Designing a nanobody against an HxlR family regulator

An arginine near the end of a helix marks this site on an HxlR family transcriptional regulator from Bacteroidota. A short loop follows it, and a second helix alongside presents isoleucine, leucine and proline among polar neighbours. The binder is a nanobody. All structures here are computed, and every verdict on binding comes from a predicted score for the interface, not from measurement.

Target sequence: MSSERKENSTDNINRNELLITCPFMRALTMIEGRWKLVIICRLRDHGNQSFSGFQKLIPNASKRMLAKALNELVADNIVHKQKSNSYPISTSYSLSEHGINLLPVIEQLKEWGLKVKPQIEPIY

Starting nanobody: QVQLVESGGALVQPGGSLRLSCAASGFTSPPLMARWYRQAPGKEREWVAGMVVPYSLPSYEDSVKGRFTISRDDARNTVYLQMNSLKPEDTAVYYCNVQTRTEYWGQGTQVTVSS

Predicted starting complex, target first:
Amino acid sequence: MSSERKENSTDNINRNELLITCPFMRALTMIEGRWKLVIICRLRDHGNQSFSGFQKLIPNASKRMLAKALNELVADNIVHKQKSNSYPISTSYSLSEHGINLLPVIEQLKEWGLKVKPQIEPIY
Amino acid sequence: QVQLVESGGALVQPGGSLRLSCAASGFTSPPLMARWYRQAPGKEREWVAGMVVPYSLPSYEDSVKGRFTISRDDARNTVYLQMNSLKPEDTAVYYCNVQTRTEYWGQGTQVTVSS
Repeated sequence: MSSERKENSTDNINRNELLITCPFMRALTMIEGRWKLVIICRLRDHGNQSFSGFQKLIPNASKRMLAKALNELVADNIVHKQKSNSYPISTSYSLSEHGINLLPVIEQLKEWGLKVKPQIEPIY
Repeated sequence: QVQLVESGGALVQPGGSLRLSCAASGFTSPPLMARWYRQAPGKEREWVAGMVVPYSLPSYEDSVKGRFTISRDDARNTVYLQMNSLKPEDTAVYYCNVQTRTEYWGQGTQVTVSS
């Protein structure tokens, strides 16, 4: 009597793993979302920021969405998060070297976006 | 020790031009970002222009775009801000900021645009 694994389950896991490790999908995953590119550009322009600094620079982002985007950027090593060792404890965010190297890519993406006009006027 | 020294601030008539310099010394790591900020009396410090140093990629605040130009001279280790078509609202103390793994600030240079 032979034991068999569900082939569909195994094939789906392997295919998804290849898609996740694809360099294009990795890059897209690291920058996707409404606020990640805005955060990166604010760090480029305004220097290192606290969380409250980002709230001032990106007032349209909710605290929850800002925290989520920052946490993902830190996890992906695009942004460094640093805490002070002395009172009062403070948190500062900065671009990593990977974050700095991403800036030319972002500029090209922005320039392409400026050339492409939507066929339908934005509702908002 | 790291030092940033701004110079070139002056009194100028509206429509005039100035070139600010930020001379850098004492860096042990290559600069990654260079920026100019300004602070008018009674206002918060605001970003004006920046450059991603390894790629020479400039960026500008909207109100100065087309009038101001950030540049650098690696041989002199200096960052410049060329300011054209100056307006009274450009009156401020201008600060140089350079980032490696940490940020460094200059002491500022006064620009006054007076009609």

Residues are numbered sequentially along each chain, not by an antibody scheme. At the start, the binder's CDR1 and CDR2 lie against the target's two helices, while its framework and CDR3 reach the loop region at target H46 and N48. Each design is made from, and compared with, the best one so far, called the working design. All replacements are in the binder.

1. With V52M in CDR2, predicted affinity decreases sharply. The valine rests against the target's R44 and L103, whereas the methionine design yields no reliable model of the complex. A short, branched side chain may suit this space better than a long, flexible one. The starting sequence remains the working design.

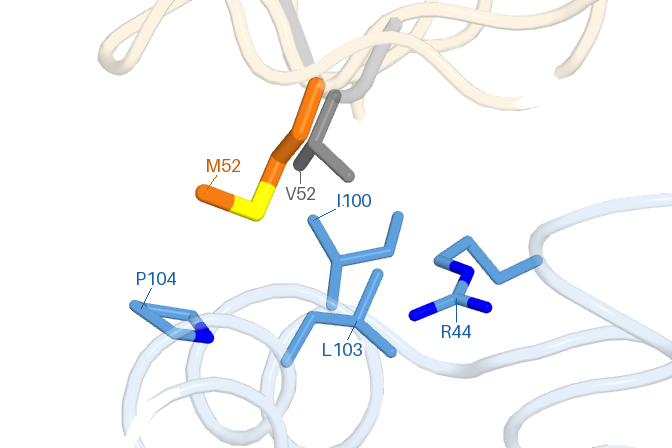
V52M is shown near target R44, I100, L103 and P104, with the old side chain gray, the new one orange and target residues blue. Dashes in these pictures mark polar contacts in a single prediction; the description keeps to bonds found in a majority of the models.

2. L32N in CDR1 and R101S in CDR3 are together expected to enhance affinity. Asparagine lies against the target's I100, as leucine does, and neither residue at binder position 101 holds a lasting contact. The contacts do not explain the gain, and neither replacement can take the credit alone. Both enter the working design.

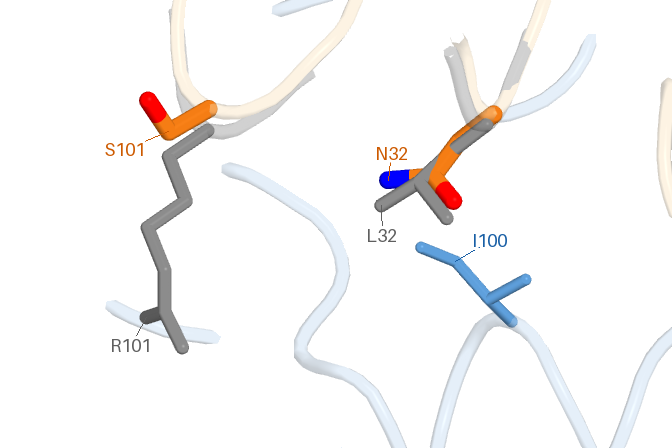
L32N and R101S are shown with target I100.

3. R35N, in CDR1, is far inferior by the score. The arginine hydrogen-bonds to the backbone of target L43, R44 and D45, and with asparagine no dependable binding arrangement emerges. Helix ends expose carbonyl oxygens that suit arginine's positive charge and several hydrogen-bond donors. Asparagine is probably too short to bridge them, and R35 stays.

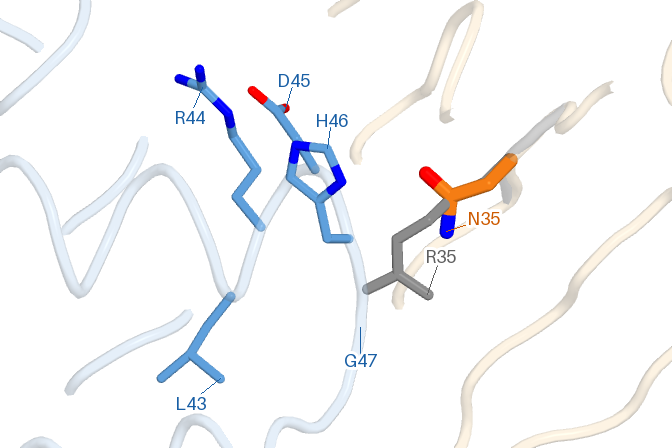
R35N, laid onto the earlier design's pose, is shown beside target L43 through G47.

4. Predicted affinity increases with P30K and P31I in CDR1. Neither proline has a persistent contact, nor does the new isoleucine, but the lysine grazes the target's E97. Opposite charges may help, as may freeing the loop from two rigid prolines, but the effects cannot be separated. The pair is carried forward.

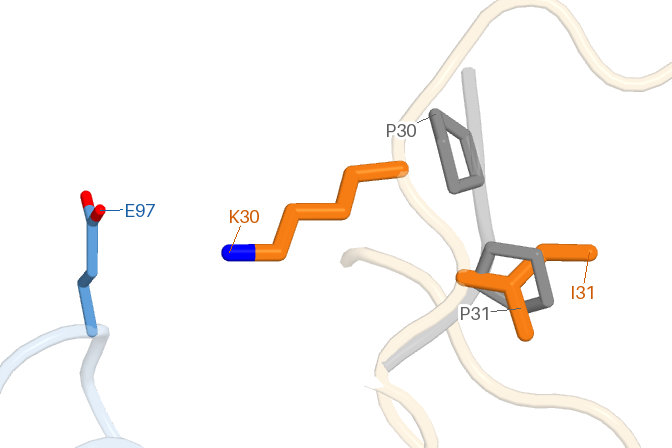
P30K and P31I are shown with target E97.

5. The CDR2 replacement Y55H is expected to reduce affinity. Tyrosine lies against the target's N101 and P104 and hydrogen-bonds to N101. Histidine keeps that bond and the P104 contact but loses the packing on N101, while binder L57 shifts from target P104 to L103. The smaller, more polar ring seems to cover this helix less well, so tyrosine is retained.

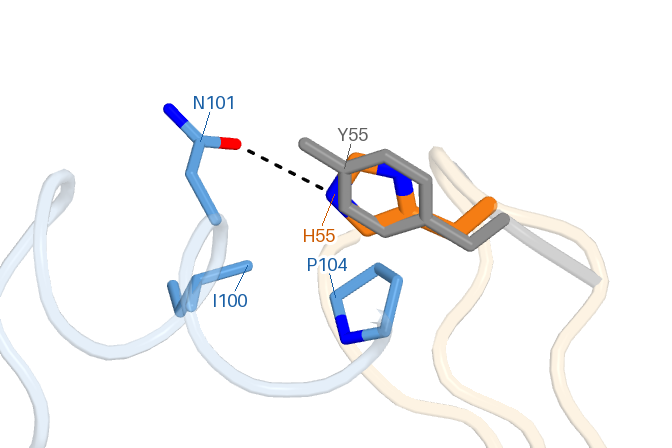
Y55H is shown against target I100, N101 and P104.

6. M33F, in CDR1, is superior by the score. In the working design, methionine only brushes the target's R44, L95, I100 and L103. Phenylalanine sits firmly against R44, I100 and L103. Its broad, rigid ring plausibly fills the space between the two helices, where arginine's long side chain can also serve as a packing surface. F33 joins the working design.

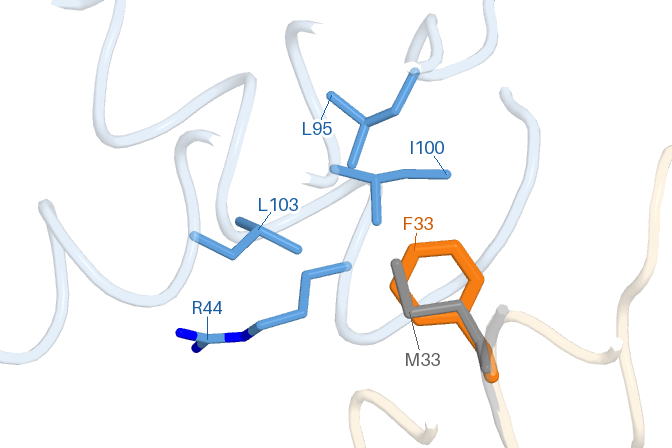
M33F is shown among target R44, L95, I100 and L103.

7. F33L brings a large decrease in predicted affinity. Leucine still meets the target's R44 and I100 but no longer L103. Three other contacts also go: binder R35 with the backbone of target D45, binder Y55 with target I100, and binder Q99 with target N48. Hydrophobicity alone appears insufficient, and the ring may help seat the rest of the interface. F33 is kept.

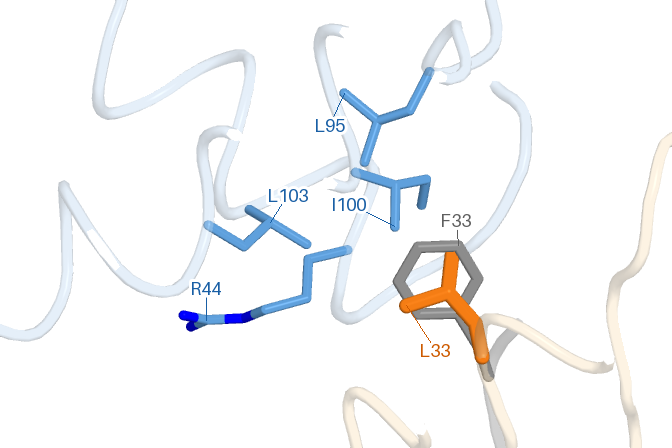
F33L is shown among target R44, L95, I100 and L103.

8. Y55R is expected to reduce affinity greatly. Tyrosine now covers the target's I100, N101 and P104 and hydrogen-bonds to N101, while arginine keeps only the P104 contact. A flexible, charged chain is probably a poor substitute for a flat ring on this surface. The working design is unchanged.

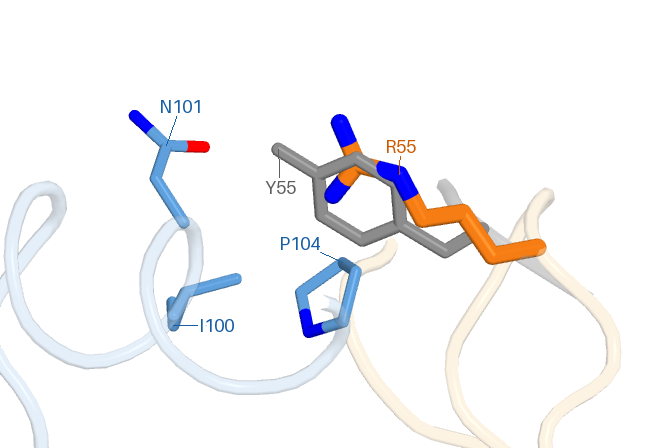
Y55R is shown against target I100, N101 and P104.

9. The design combining N32T and F33L scores as far inferior. Threonine preserves the contact with target I100, but leucine again misses target L103, and binder Q99 again loses its hydrogen bond to target N48. Since F33L alone causes a large decrease, we learn little about threonine except that it offers no rescue. Neither is adopted.

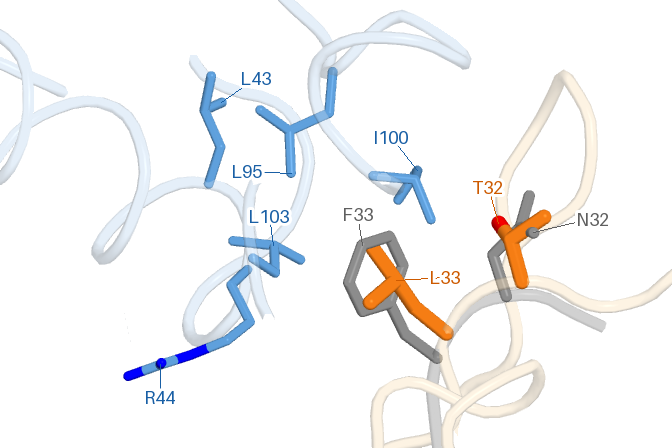
F33L and N32T are shown with target L43, R44, L95, I100 and L103.

10. For Q99R in CDR3, predicted affinity decreases steeply. Both side chains hydrogen-bond to the target's N48, but with arginine, binder E103 loses its bond to the N48 backbone. The longer, positive side chain may disturb or attract that glutamate, although one lost bond only partly explains so large a change. Q99 stays.

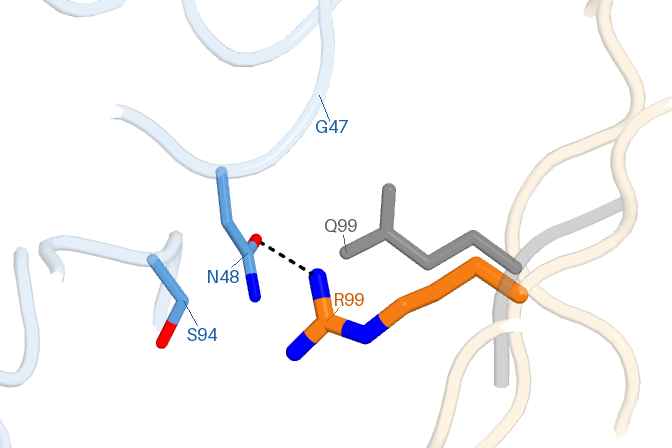
Q99R is shown near target G47, N48 and S94.

11. R35S is expected to reduce affinity severely. Arginine's hydrogen bonds to the backbone of target L43, R44 and D45 give way to a complex that cannot be modelled with confidence. As with asparagine, a short polar side chain seems unable to do this job, and the replacement is dropped.

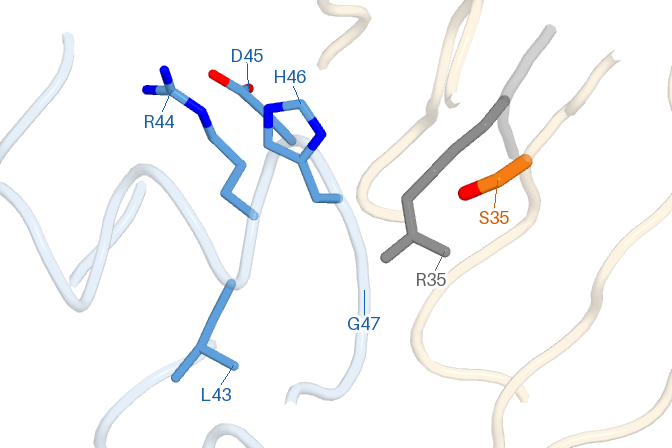
R35S is shown beside target L43 through G47.

12. Together, R35F and Y55L are much inferior by the score. They remove the groups that hydrogen-bond to the target's L43 to D45 backbone and to its N101, and the nanobody has no trustworthy placement. Losing R35 could be enough, judging from its single replacements, so the effect of leucine is unknown. Both are discarded.

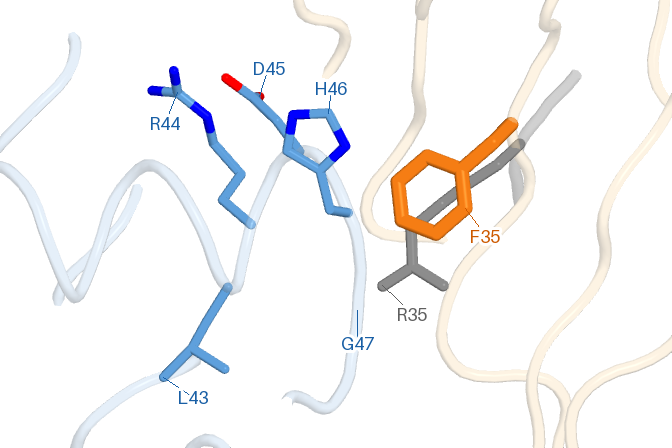
R35F is shown beside target L43 through G47.

13. Predicted affinity decreases heavily with F33D and Y55K. Two rings that between them cover the target's R44, I100, N101, L103 and P104 become charged side chains, and no credible complex results. Placing charge against largely nonpolar surface is probably costly, even with target R44 near the aspartate, but the blame cannot be apportioned. Both rings stay.

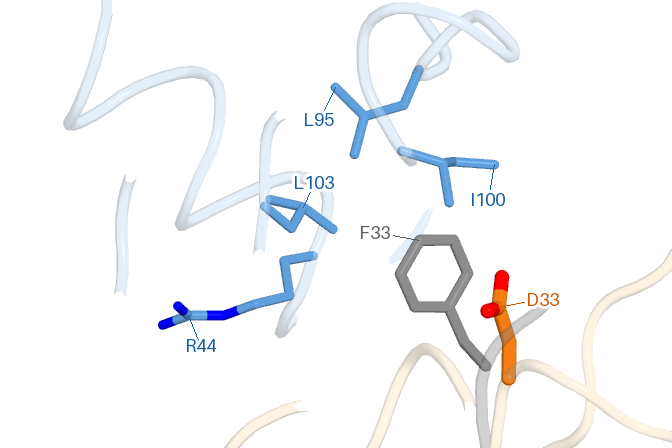
F33D, laid onto the earlier design's pose, is shown among target R44, L95, I100 and L103.

14. P54K and Y55F, both in CDR2, leave predicted affinity about unchanged. Phenylalanine keeps tyrosine's packing on the target's I100, N101 and P104 but lacks its hydrogen bond. Where proline has no regular contact, lysine forms a salt bridge with target E97 and a hydrogen bond to target N101. The ring may matter more than the hydroxyl, or the lysine may offset a loss. The working design stands.

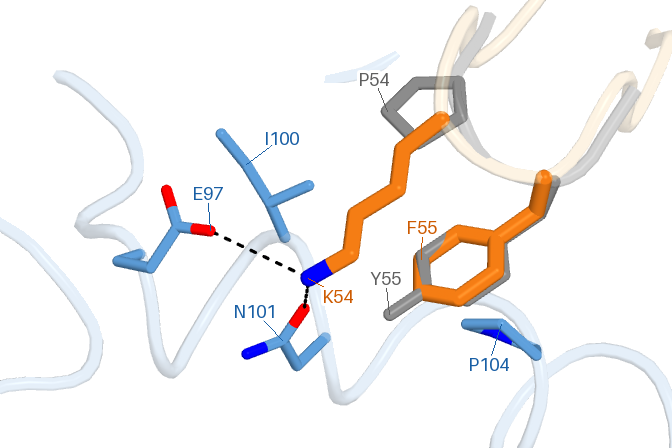
Y55F and P54K are shown with target E97, I100, N101 and P104.

15. The pair F33P and R35P is expected to reduce affinity drastically. Proline offers neither the ring that meets the target's R44, I100 and L103 nor the donors that reach its L43 to D45 backbone, and it may distort the binder's own backbone. The modelled binding arrangement is unreliable, and neither replacement is kept.

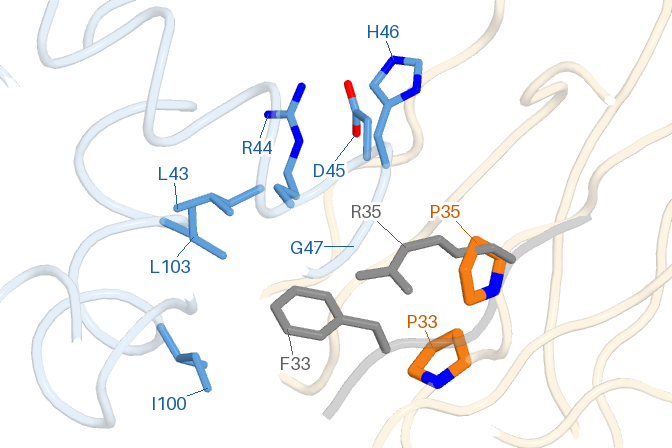
R35P and F33P, laid onto the earlier design's pose, are shown with target L43 through G47, I100 and L103.

16. Y55P with S101V is far inferior by the score. Proline only skims the target's P104, giving up tyrosine's contacts with I100 and N101, and binder V52 loses its packing on target L103. Valine, like serine, just grazes target N48. The missing ring is the likelier cause, though it is not isolated here. The working design is retained.

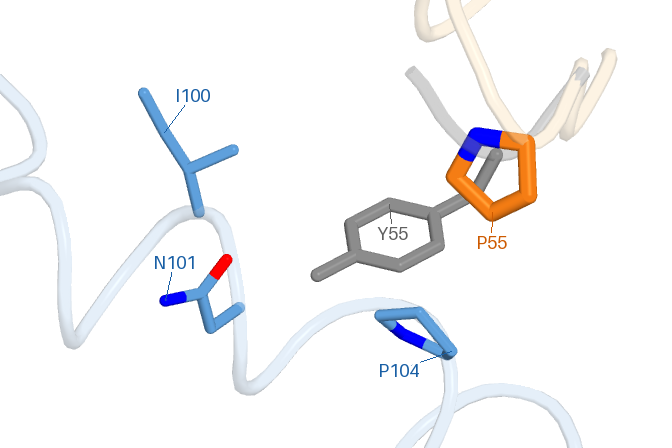
Y55P is shown against target I100, N101 and P104.

The best design overall is the one reached in design 6, carrying P30K, P31I, L32N, M33F and R101S. Its predicted affinity is far higher than the starting nanobody's, and its interface is modelled with confidence, including a salt bridge from binder K30 to target E97.

Final nanobody: QVQLVESGGALVQPGGSLRLSCAASGFTSKINFARWYRQAPGKEREWVAGMVVPYSLPSYEDSVKGRFTISRDDARNTVYLQMNSLKPEDTAVYYCNVQTSTEYWGQGTQVTVSS

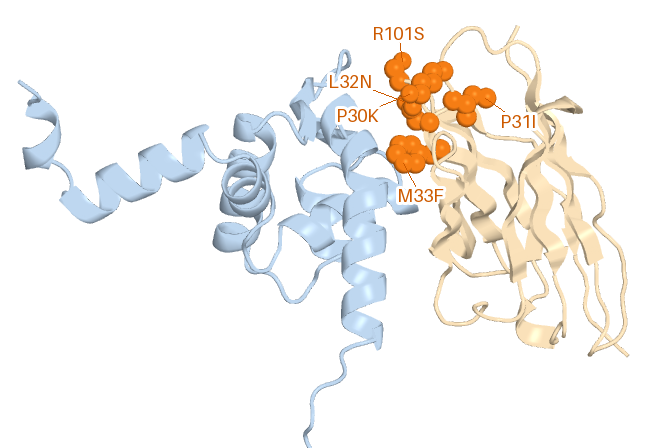
The final complex is shown with the target pale blue, the binder pale orange and side chains that differ from the start as orange spheres.

What does this target want? The predictions favor arginine at binder position 35, reaching the backbone of target L43 to D45, and phenylalanine at 33, filling the space among target R44, I100 and L103. They favor a large aromatic ring at 55 over target I100, N101 and P104, with phenylalanine matching tyrosine when paired with K54. Valine is preferred to methionine at 52, and glutamine to arginine at 99, where it shares target N48 with binder E103. Lysine near target E97 is compatible, though its own benefit is unproven. Binder Y37, W47 and S59 add hydrogen bonds to target D45 and H46, but remain untested. The predictions argue against short side chains at 35, against trading the rings at 33 and 55 for smaller or charged groups, and against proline at any of these three positions.